# Notes on an Antibody Fv Against a Sen15 Domain-Containing Protein

The target is a tRNA-splicing endonuclease subunit Sen15 domain-containing protein from the rust fungus Puccinia. Sen15 is one subunit of the enzyme that cuts introns out of precursor tRNAs.

Target sequence: MSEETNERTLREAADEVPAQAASLLHAFSDLTAAQGWKHVKVQTFPTGRPSPSRLAILRGTPSPSGGERIVYPMSLHQPTNFQTLSEIFPAIGLGPGSKVLLAIVSSDSSIVYYELSEGIVSPKEVPE

The site mixes charge with hydrophobic surface. One helix offers T9, E12, A13 and E16, and another offers S86, E87, P90, A91 and I92. Strands supply K41 to P46, R54, I57, R59 and I70, and loops add S2, E3, G48, R49, G93, L94 and P96.

The binder is an antibody Fv with a heavy chain (HC) and a light chain (LC). Each chain is numbered sequentially from its first residue, not by an antibody scheme.

Starting binder, HC then LC: VH: QVQLQQPGAELVKPGASVKLSCKASGYDFTYFPMHWVKQRPGHGLEWIGEINPYRGRTNYNEKIQKKATLTADKSSSTAFMQLSSLTSEDSAVYYCARIIGVSYDVVWGAGTTVTVSS VL: DILLTQSPAILSVSPGERVSFSCRASQSKFIEVHWYQQRTNGSPRLLIKYNDELESGIPSRFSGSGSGTDFTLSINSVESEDIANYYCQQVNYFPFTFGSGTKLEIK

Computed backbone of the complex, before any changes:
């Protein structure tokens, strides 16, 4: 249980990141219930900026043979998040070669996952 | 191997300034904030502030902000902390550290002992 | 600022005993802590990051737990090499404050 986020912890994290709150809750449910990830944990971090002042990620294991993955939940309608994404790596201590899975949540609660490597910051196209 | 290299000691007079260095090696200096921590003899640890080397953004502990100025030189992978208007209360060990890292280990320097002596 | 209170200031135990270190935050926020060991004349050494993640190279007798405002570092069987000061640090809200520390002594 120490590796898994309980409902109270998830709610506390969502309160800290109002812009990500809905996306965070939907991505958590999708990763745990639909995708079958194990040991899904939520974390929040200060950005060092006035807005957004905080961000949230999810960490979890997609399969027993795979390593832990880092997921950034976001809304489809927040294109400024991609510039903020280049600043996420320093805020959570990710270096070159690290990968982040974007969980892009639309208004109908559908989720598209997109892999972002360090140095990919343009939001103009998302591969299908 | 990740290392943070700090000079061992600095002896300074009251009222003077000192600039402490922290040279990083074994990782990409620009991707990780550098933190500075003060420890007076017989006391606990006090967070001074951090600098993000990529854009030079700093965050300071308000109690110490007027004493310390943090800078970074990306070309030499070196973080600096300048302490000004030194008094005996500034005599301490000053550590640099990389302390935020979801996927990376935390690393501390060996510390610089600053002695302010009249 | 988030104040971290560590109690007691000194823990005195016999070799092989289980010991727990307490760290309590002054505010009910989403908080995660790092736990450090500092031996005499040494730099802080990270044991546990983000409440419960054991740092690489740290013996498995160390563990961390807690959430909300109450955080615990545990050693399940104390060894003589564990004589040190132990500090918690919260790493979620600037400034990243440290606890006052707990000194571990062996009887």

In the starting model, HC lay over the region from E87 to P96, with V102 of CDR-H3 reaching F45, R59 and I92. LC covered the first helix and the strand from K41 to P46. Its E32, D52 and E53 faced the positive charge of K41, and E53 also faced R59.

The structures and effects in these notes were computed with a model, not measured; they are likely, but unverified. Each mutant was compared with the parent sequence, the best design so far, and replaced it only if predicted to bind better.

1. The edits were HC Y31T and LC Y50H. HC Y31, in CDR-H1, had packed on the target's G95, P96 and E118; LC Y50, in CDR-L2, had packed on F45. The Y31T, Y50H variant was predicted to engage the target less strongly than the parent sequence did, so the parent stayed. T31 kept G95 and P96 but lost E118, while H50 left F45 and formed an H-bond to R59. The smaller side chains probably gave up useful packing, though the two edits cannot be separated.

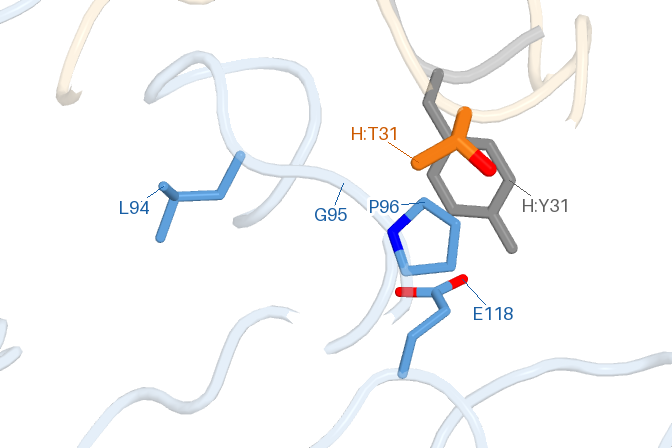
Close-up of HC Y31T, with the old side chain in gray, the new one in orange and target residues L94, G95, P96 and E118 in blue. In every panel, a dashed line is a polar contact in that particular model; the text counts only contacts that most of the models share.

2. The edits were LC E53S and LC F96Y. E53, in CDR-L2, had formed salt bridges with K41 and R59; F96, in CDR-L3, had packed on P46. Record: substitution set E53S, F96Y; predicted standing against the parent sequence: underperforms it. The parent was kept. Y96 still packed on P46, but S53 had no steady contact, and HC R57 also lost its salt bridge with E87. The likely cost was the negative charge that had faced two positive target residues.

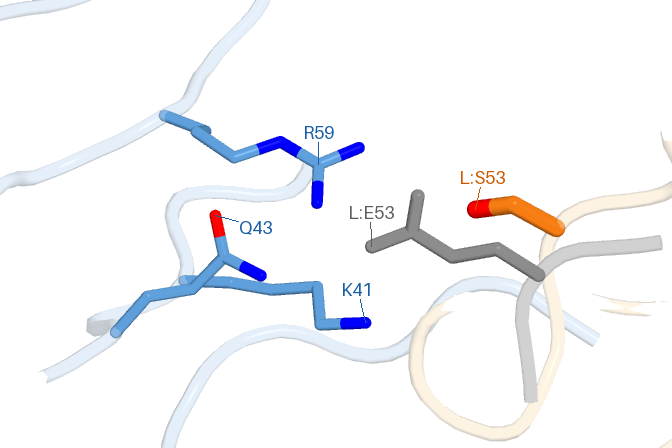
Close-up of LC E53S beside target residues K41, Q43 and R59.

3. The edits were HC F32Y and HC R57M. F32, in CDR-H1, had packed on G93, L94 and G95. R57, in CDR-H2, had formed a salt bridge with E87 while sitting close to the like charge of R49. There was reason to expect that F32Y with R57M would make binding neither stronger nor weaker, and the parent stayed. Y32 kept its packing and added a side-chain H-bond to the backbone of G95; M57 touched nothing steadily. Losing the attraction to E87 may have been offset by relieving the repulsion from R49.

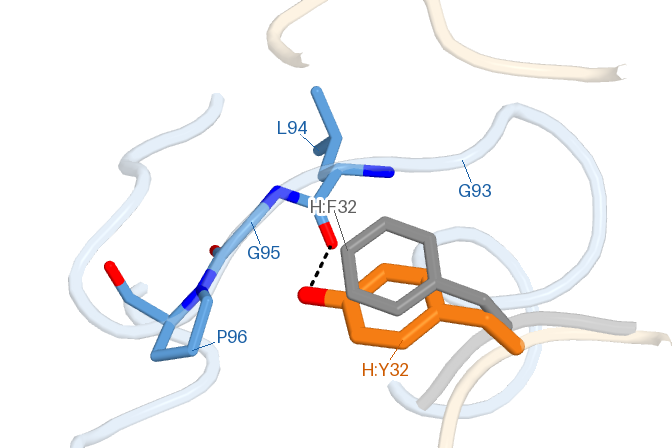
Close-up of HC F32Y beside target residues G93, L94, G95 and P96.

4. The edits were LC E32D and LC Y93H. E32, in CDR-L1, had formed a salt bridge with K41 and an H-bond to Q43. Y93, in CDR-L3, had packed on E16 and R54, with an H-bond to E16. Predicted affinity class for E32D with Y93H: improved. This mutant became the new parent sequence. H93 formed H-bonds to both E16 and R54 and still packed on R54, whereas D32 made only fleeting contact with Q43. The contacts do not settle the cause, since a salt bridge was lost as polar contacts were gained.

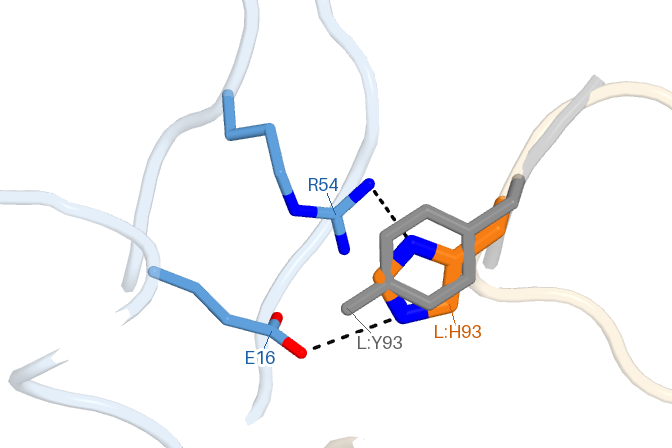
Close-up of LC Y93H beside target residues E16 and R54.

5. The edits were HC P33A and LC F30S. P33, in CDR-H1, had only grazed P90. F30, in CDR-L1, had packed on T9, A13, V42, Q43 and T44, with a backbone H-bond to E16. The interaction made by this variant was predicted to keep the strength of the parent sequence, which was retained. A33 made no steady contact. S30 held on to A13, T44 and the backbone H-bond, and gained an H-bond to T44; LC S28 and D32 also gained H-bonds, to E12 and Q43. These polar contacts may have made up for the lost aromatic packing.

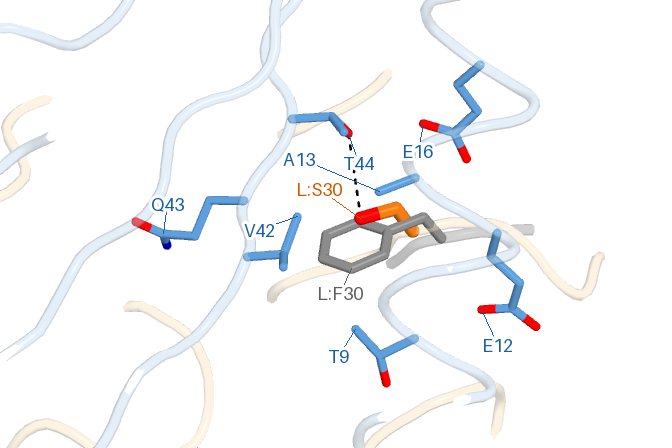
Close-up of LC F30S beside target residues T9, E12, A13, E16, V42, Q43 and T44.

6. The edits were HC R55S and HC V102T. R55, in CDR-H2, had packed on Q83 and formed a salt bridge with E87. V102 had packed on F45, R59 and I92, with a backbone-to-backbone H-bond to I92. The R55S, V102T variant was predicted to engage the target as strongly as the parent sequence did, and the parent stayed. S55 lost all steady contact. T102 kept R59 and formed a side-chain H-bond to the backbone of I92. Threonine is close to valine in size, which may be why the change was tolerated; the contacts alone would have suggested a loss.

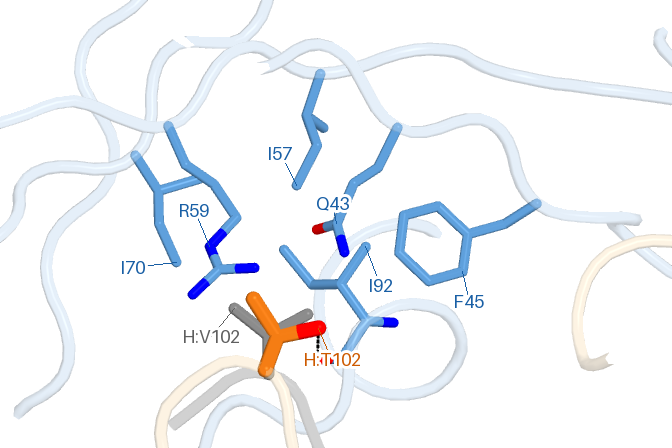
Close-up of HC V102T beside target residues Q43, F45, I57, R59, I70 and I92.

7. The edits were HC R55K and LC N92D. R55 still had its contacts with Q83 and E87. N92, in CDR-L3, had a side-chain H-bond to the backbone of T44 and a backbone H-bond to R54. Record: substitution set R55K, N92D; predicted standing against the parent sequence: underperforms it by a wide margin. The parent was kept. K55 preserved the salt bridge with E87. D92 kept the backbone H-bond to R54 but lost the one to T44. That loss is a plausible cause, though the pairing leaves it unproven.

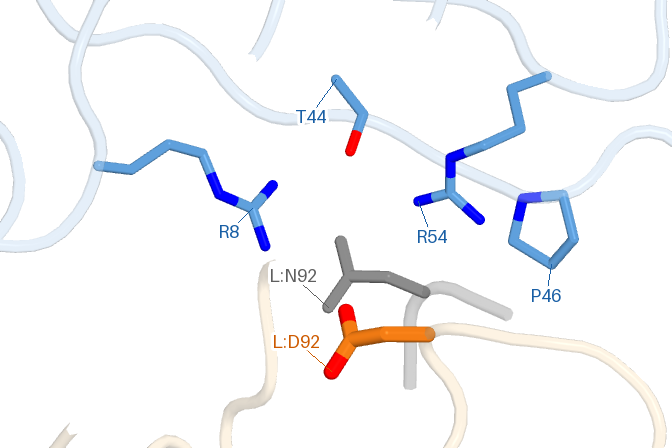
Close-up of LC N92D beside target residues R8, T44, P46 and R54.

8. The edits were LC S28H and LC H93W. S28, in CDR-L1, had made slight contact with R8 and E12; H93 had H-bonds to E16 and R54 and packed on R54. There was reason to expect that S28H with H93W would make binding neither stronger nor weaker, so the parent stayed. H28 made no steady contact. W93 gave up both H-bonds but packed on E16 and R54. Its larger aromatic surface may have compensated for the lost polar contacts.

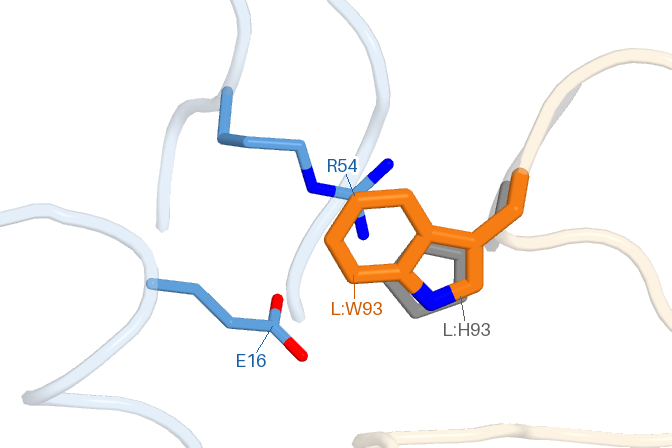
Close-up of LC H93W beside target residues E16 and R54.

9. The edits were HC R55H and LC N92Y. R55 had its salt bridge with E87, and N92 its H-bonds to T44 and R54. Predicted affinity class for R55H with N92Y: compromised. The parent was retained. H55 packed on E87 without a salt bridge. Y92 packed on E16 and R54 and kept the backbone H-bond to R54, but not the H-bond to T44. The added aromatic surface evidently did not repay the combined losses, and the share owed to each edit is unknown.

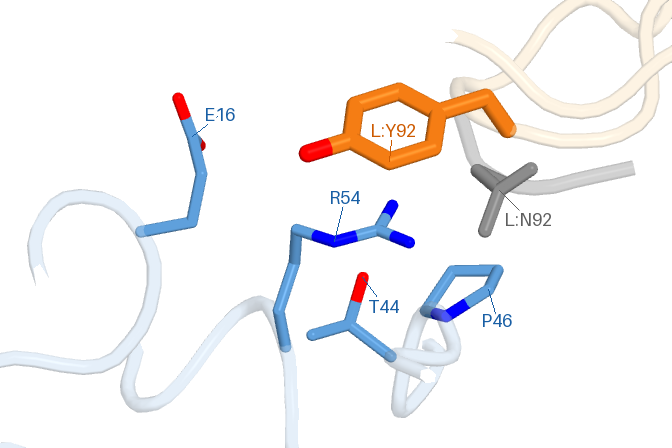
Close-up of LC N92Y beside target residues E16, T44, P46 and R54.

10. The edits were HC Y31K and HC S103L. Y31 now packed on G95 and P96; S103, in CDR-H3, had made slight contact with I70, G93 and L94. The interaction made by this variant was predicted to keep the strength of the parent sequence, which stayed in place. K31 packed on P96 and E118 and formed a salt bridge with E118, while L103 packed on I70 and L94. The new charge pair may have offset the lost aromatic ring.

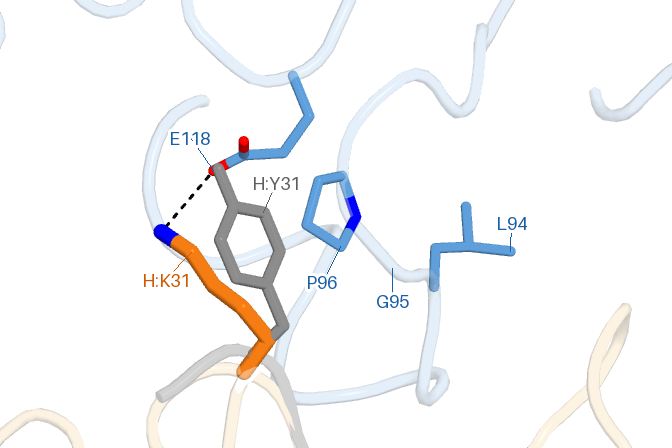
Close-up of HC Y31K beside target residues L94, G95, P96 and E118.

11. The edits were HC P33V and HC Y104T. P33 had brushed P90, and Y104, in CDR-H3, had packed on L94 and G95. The P33V, Y104T variant was predicted to engage the target as strongly as the parent sequence did, and the parent was kept. V33 packed more firmly on P90, T104 only skimmed G93, and the neighboring S103 gained an H-bond to the backbone of G93. Small gains may have balanced the loss of the tyrosine ring.

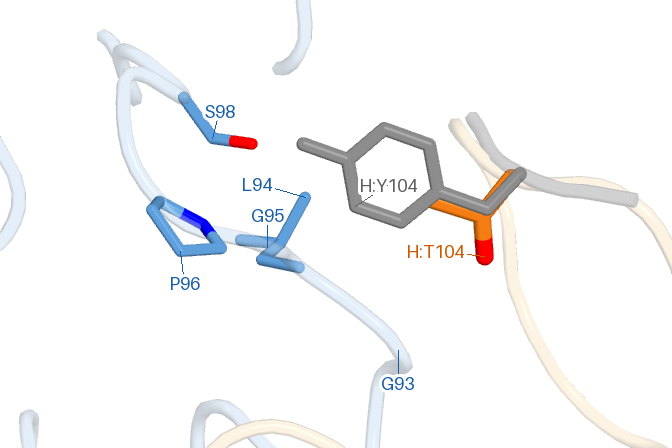
Close-up of HC Y104T beside target residues G93, L94, G95, P96 and S98.

12. The edits were LC E53I and LC N92D. E53 had its salt bridges with K41 and R59, and N92 its H-bonds to T44 and R54. Record: substitution set E53I, N92D; predicted standing against the parent sequence: underperforms it. The parent stayed. I53 had no steady contact, D92 again lost only the H-bond to T44, and the whole binder shifted on the target, costing HC R55 its salt bridge with E87. An uncharged isoleucine cannot pair with K41 and R59, a likely part of the loss.

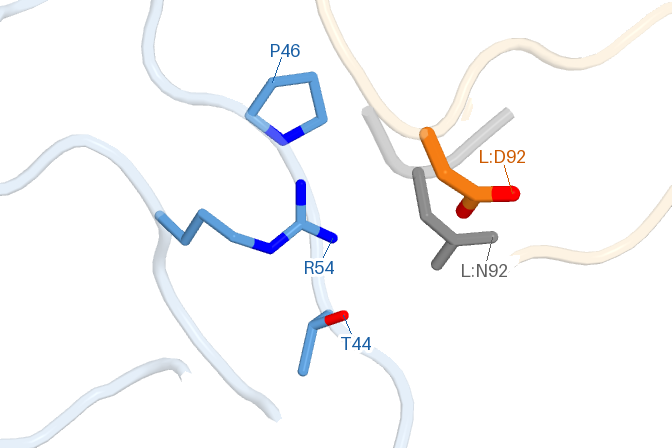
Close-up of LC N92D, here made with LC E53I, beside target residues T44, P46 and R54.

13. The edits were HC F32Y and HC G101K. F32 had packed on G93, L94 and G95; G101, in CDR-H3, had barely met I92 and G93. There was reason to expect that F32Y with G101K would make binding to the target stronger, and this mutant became the new parent sequence. K101 packed on F45 and I92 and formed a side-chain H-bond to the backbone of A91, while Y32 kept only G93. The long lysine probably helped by reaching surface that glycine could not, though F32Y came with it.

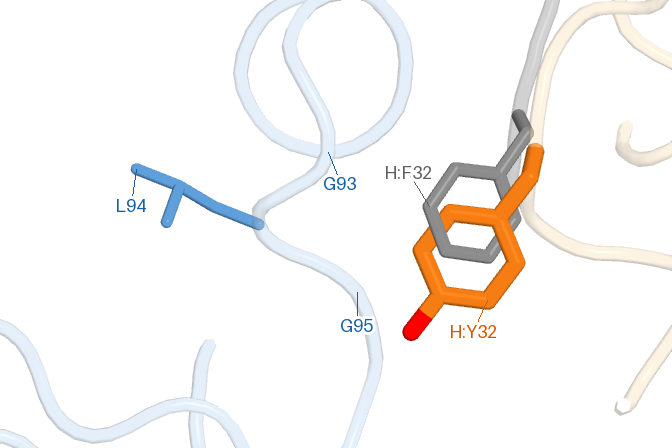
Close-up of HC F32Y, here made with HC G101K, beside target residues G93, L94 and G95.

14. The edits were HC G56D and LC F30S. G56, in CDR-H2, had touched nothing; F30 had its broad packing from T9 to T44 and its backbone H-bond to E16. Predicted affinity class for G56D with F30S: compromised. The parent was retained. D56 also made no steady contact, and S30 kept only the backbone H-bond. The lost aromatic packing is a reasonable suspect, since this time S30 gained no H-bond to T44, but a part played by G56D cannot be excluded.

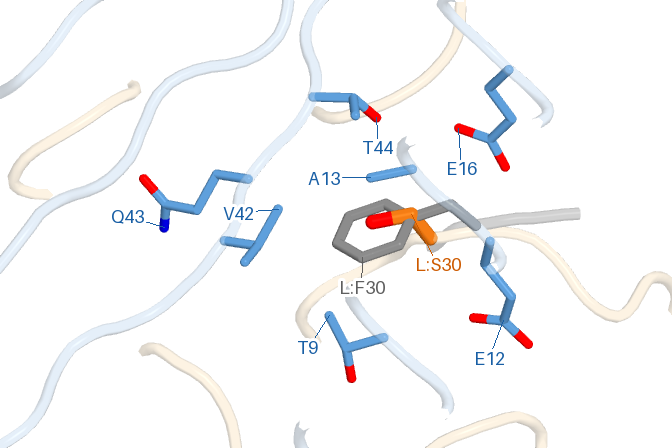
Close-up of LC F30S, here made with HC G56D, beside target residues T9, E12, A13, E16, V42, Q43 and T44.

15. The edits were HC R57N and LC N92D. R57 had only the like charge of R49 nearby, and N92 had its H-bonds to T44 and R54. The interaction made by this variant was predicted to lose a great deal of strength against the parent sequence, which stayed. N57 made no steady contact, and D92 once more kept R54 but lost T44. HC Y32 and I100 let go of G93, and P33 of A91. The missing H-bond to T44 is again the likeliest local cause, without being isolated.

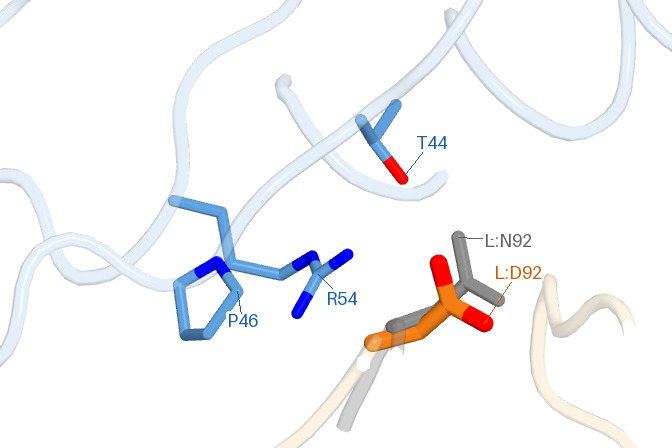
Close-up of LC N92D, here made with HC R57N, beside target residues T44, P46 and R54.

16. The edits were HC Y31N and LC I31D. Y31 had packed on P96, and I31, in CDR-L1, had touched nothing. The Y31N, I31D variant was predicted to engage the target far less strongly than the parent sequence did, so the parent stayed. N31 moved to G95, with packing and a backbone-to-backbone H-bond, D31 made no steady contact, and the binder shifted as a whole. Losing the tyrosine ring from P96 may have contributed, but the contacts do not explain so large a drop.

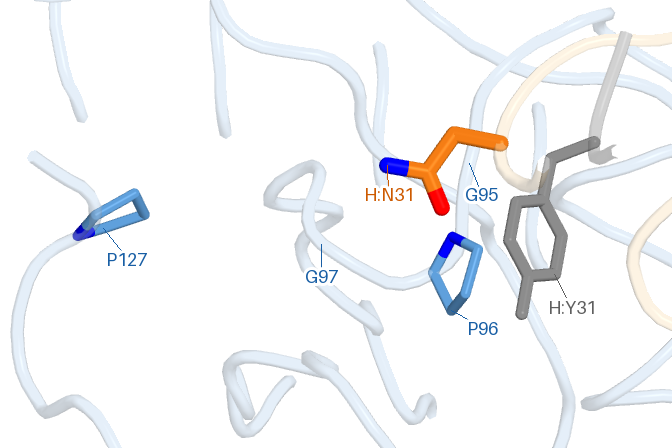
Close-up of HC Y31N beside target residues G95, P96, G97 and P127.

The overall best was the mutant of paragraph 13, predicted to bind better than the starting design. It carried four edits: HC F32Y and G101K, LC E32D and Y93H.

Final binder, HC then LC: VH: QVQLQQPGAELVKPGASVKLSCKASGYDFTYYPMHWVKQRPGHGLEWIGEINPYRGRTNYNEKIQKKATLTADKSSSTAFMQLSSLTSEDSAVYYCARIIKVSYDVVWGAGTTVTVSS VL: DILLTQSPAILSVSPGERVSFSCRASQSKFIDVHWYQQRTNGSPRLLIKYNDELESGIPSRFSGSGSGTDFTLSINSVESEDIANYYCQQVNHFPFTFGSGTKLEIK

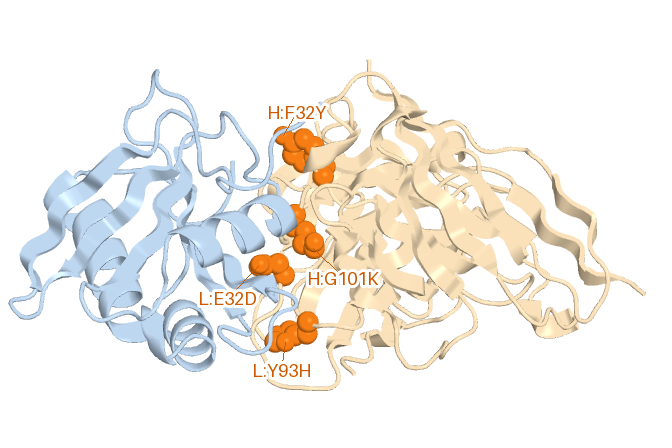
The whole final complex, with the target in pale blue, the binder in pale orange and the side chains that differ from the start as orange spheres.

What does this target want from a binder? The predictions favor an LC that keeps N92, whose side chain holds the backbone of T44. Every mutant that changed it, to aspartate or tyrosine, was predicted to be worse, though always with a second edit. They also favor a negative charge at LC 53, facing K41 and R59; serine and isoleucine both accompanied losses. At LC 93, histidine and tryptophan both appeared to suit E16 and R54. An aromatic at LC 30 is the safer choice, since serine was neutral once and unfavorable once.

On HC, the predictions favor a long side chain at 101 that can cross F45 and I92 to the backbone of A91, and a compact one at 102 among the hydrophobic residues. Position 31 seems to need reach, whether from tyrosine on P96 or lysine toward E118; threonine and asparagine fared worse in their pairs. Positions 33 and 55 look more forgiving: alanine and valine were tolerated at 33, and serine at 55. The main things to avoid are replacing LC N92, removing the charge at LC 53, and shortening HC 31.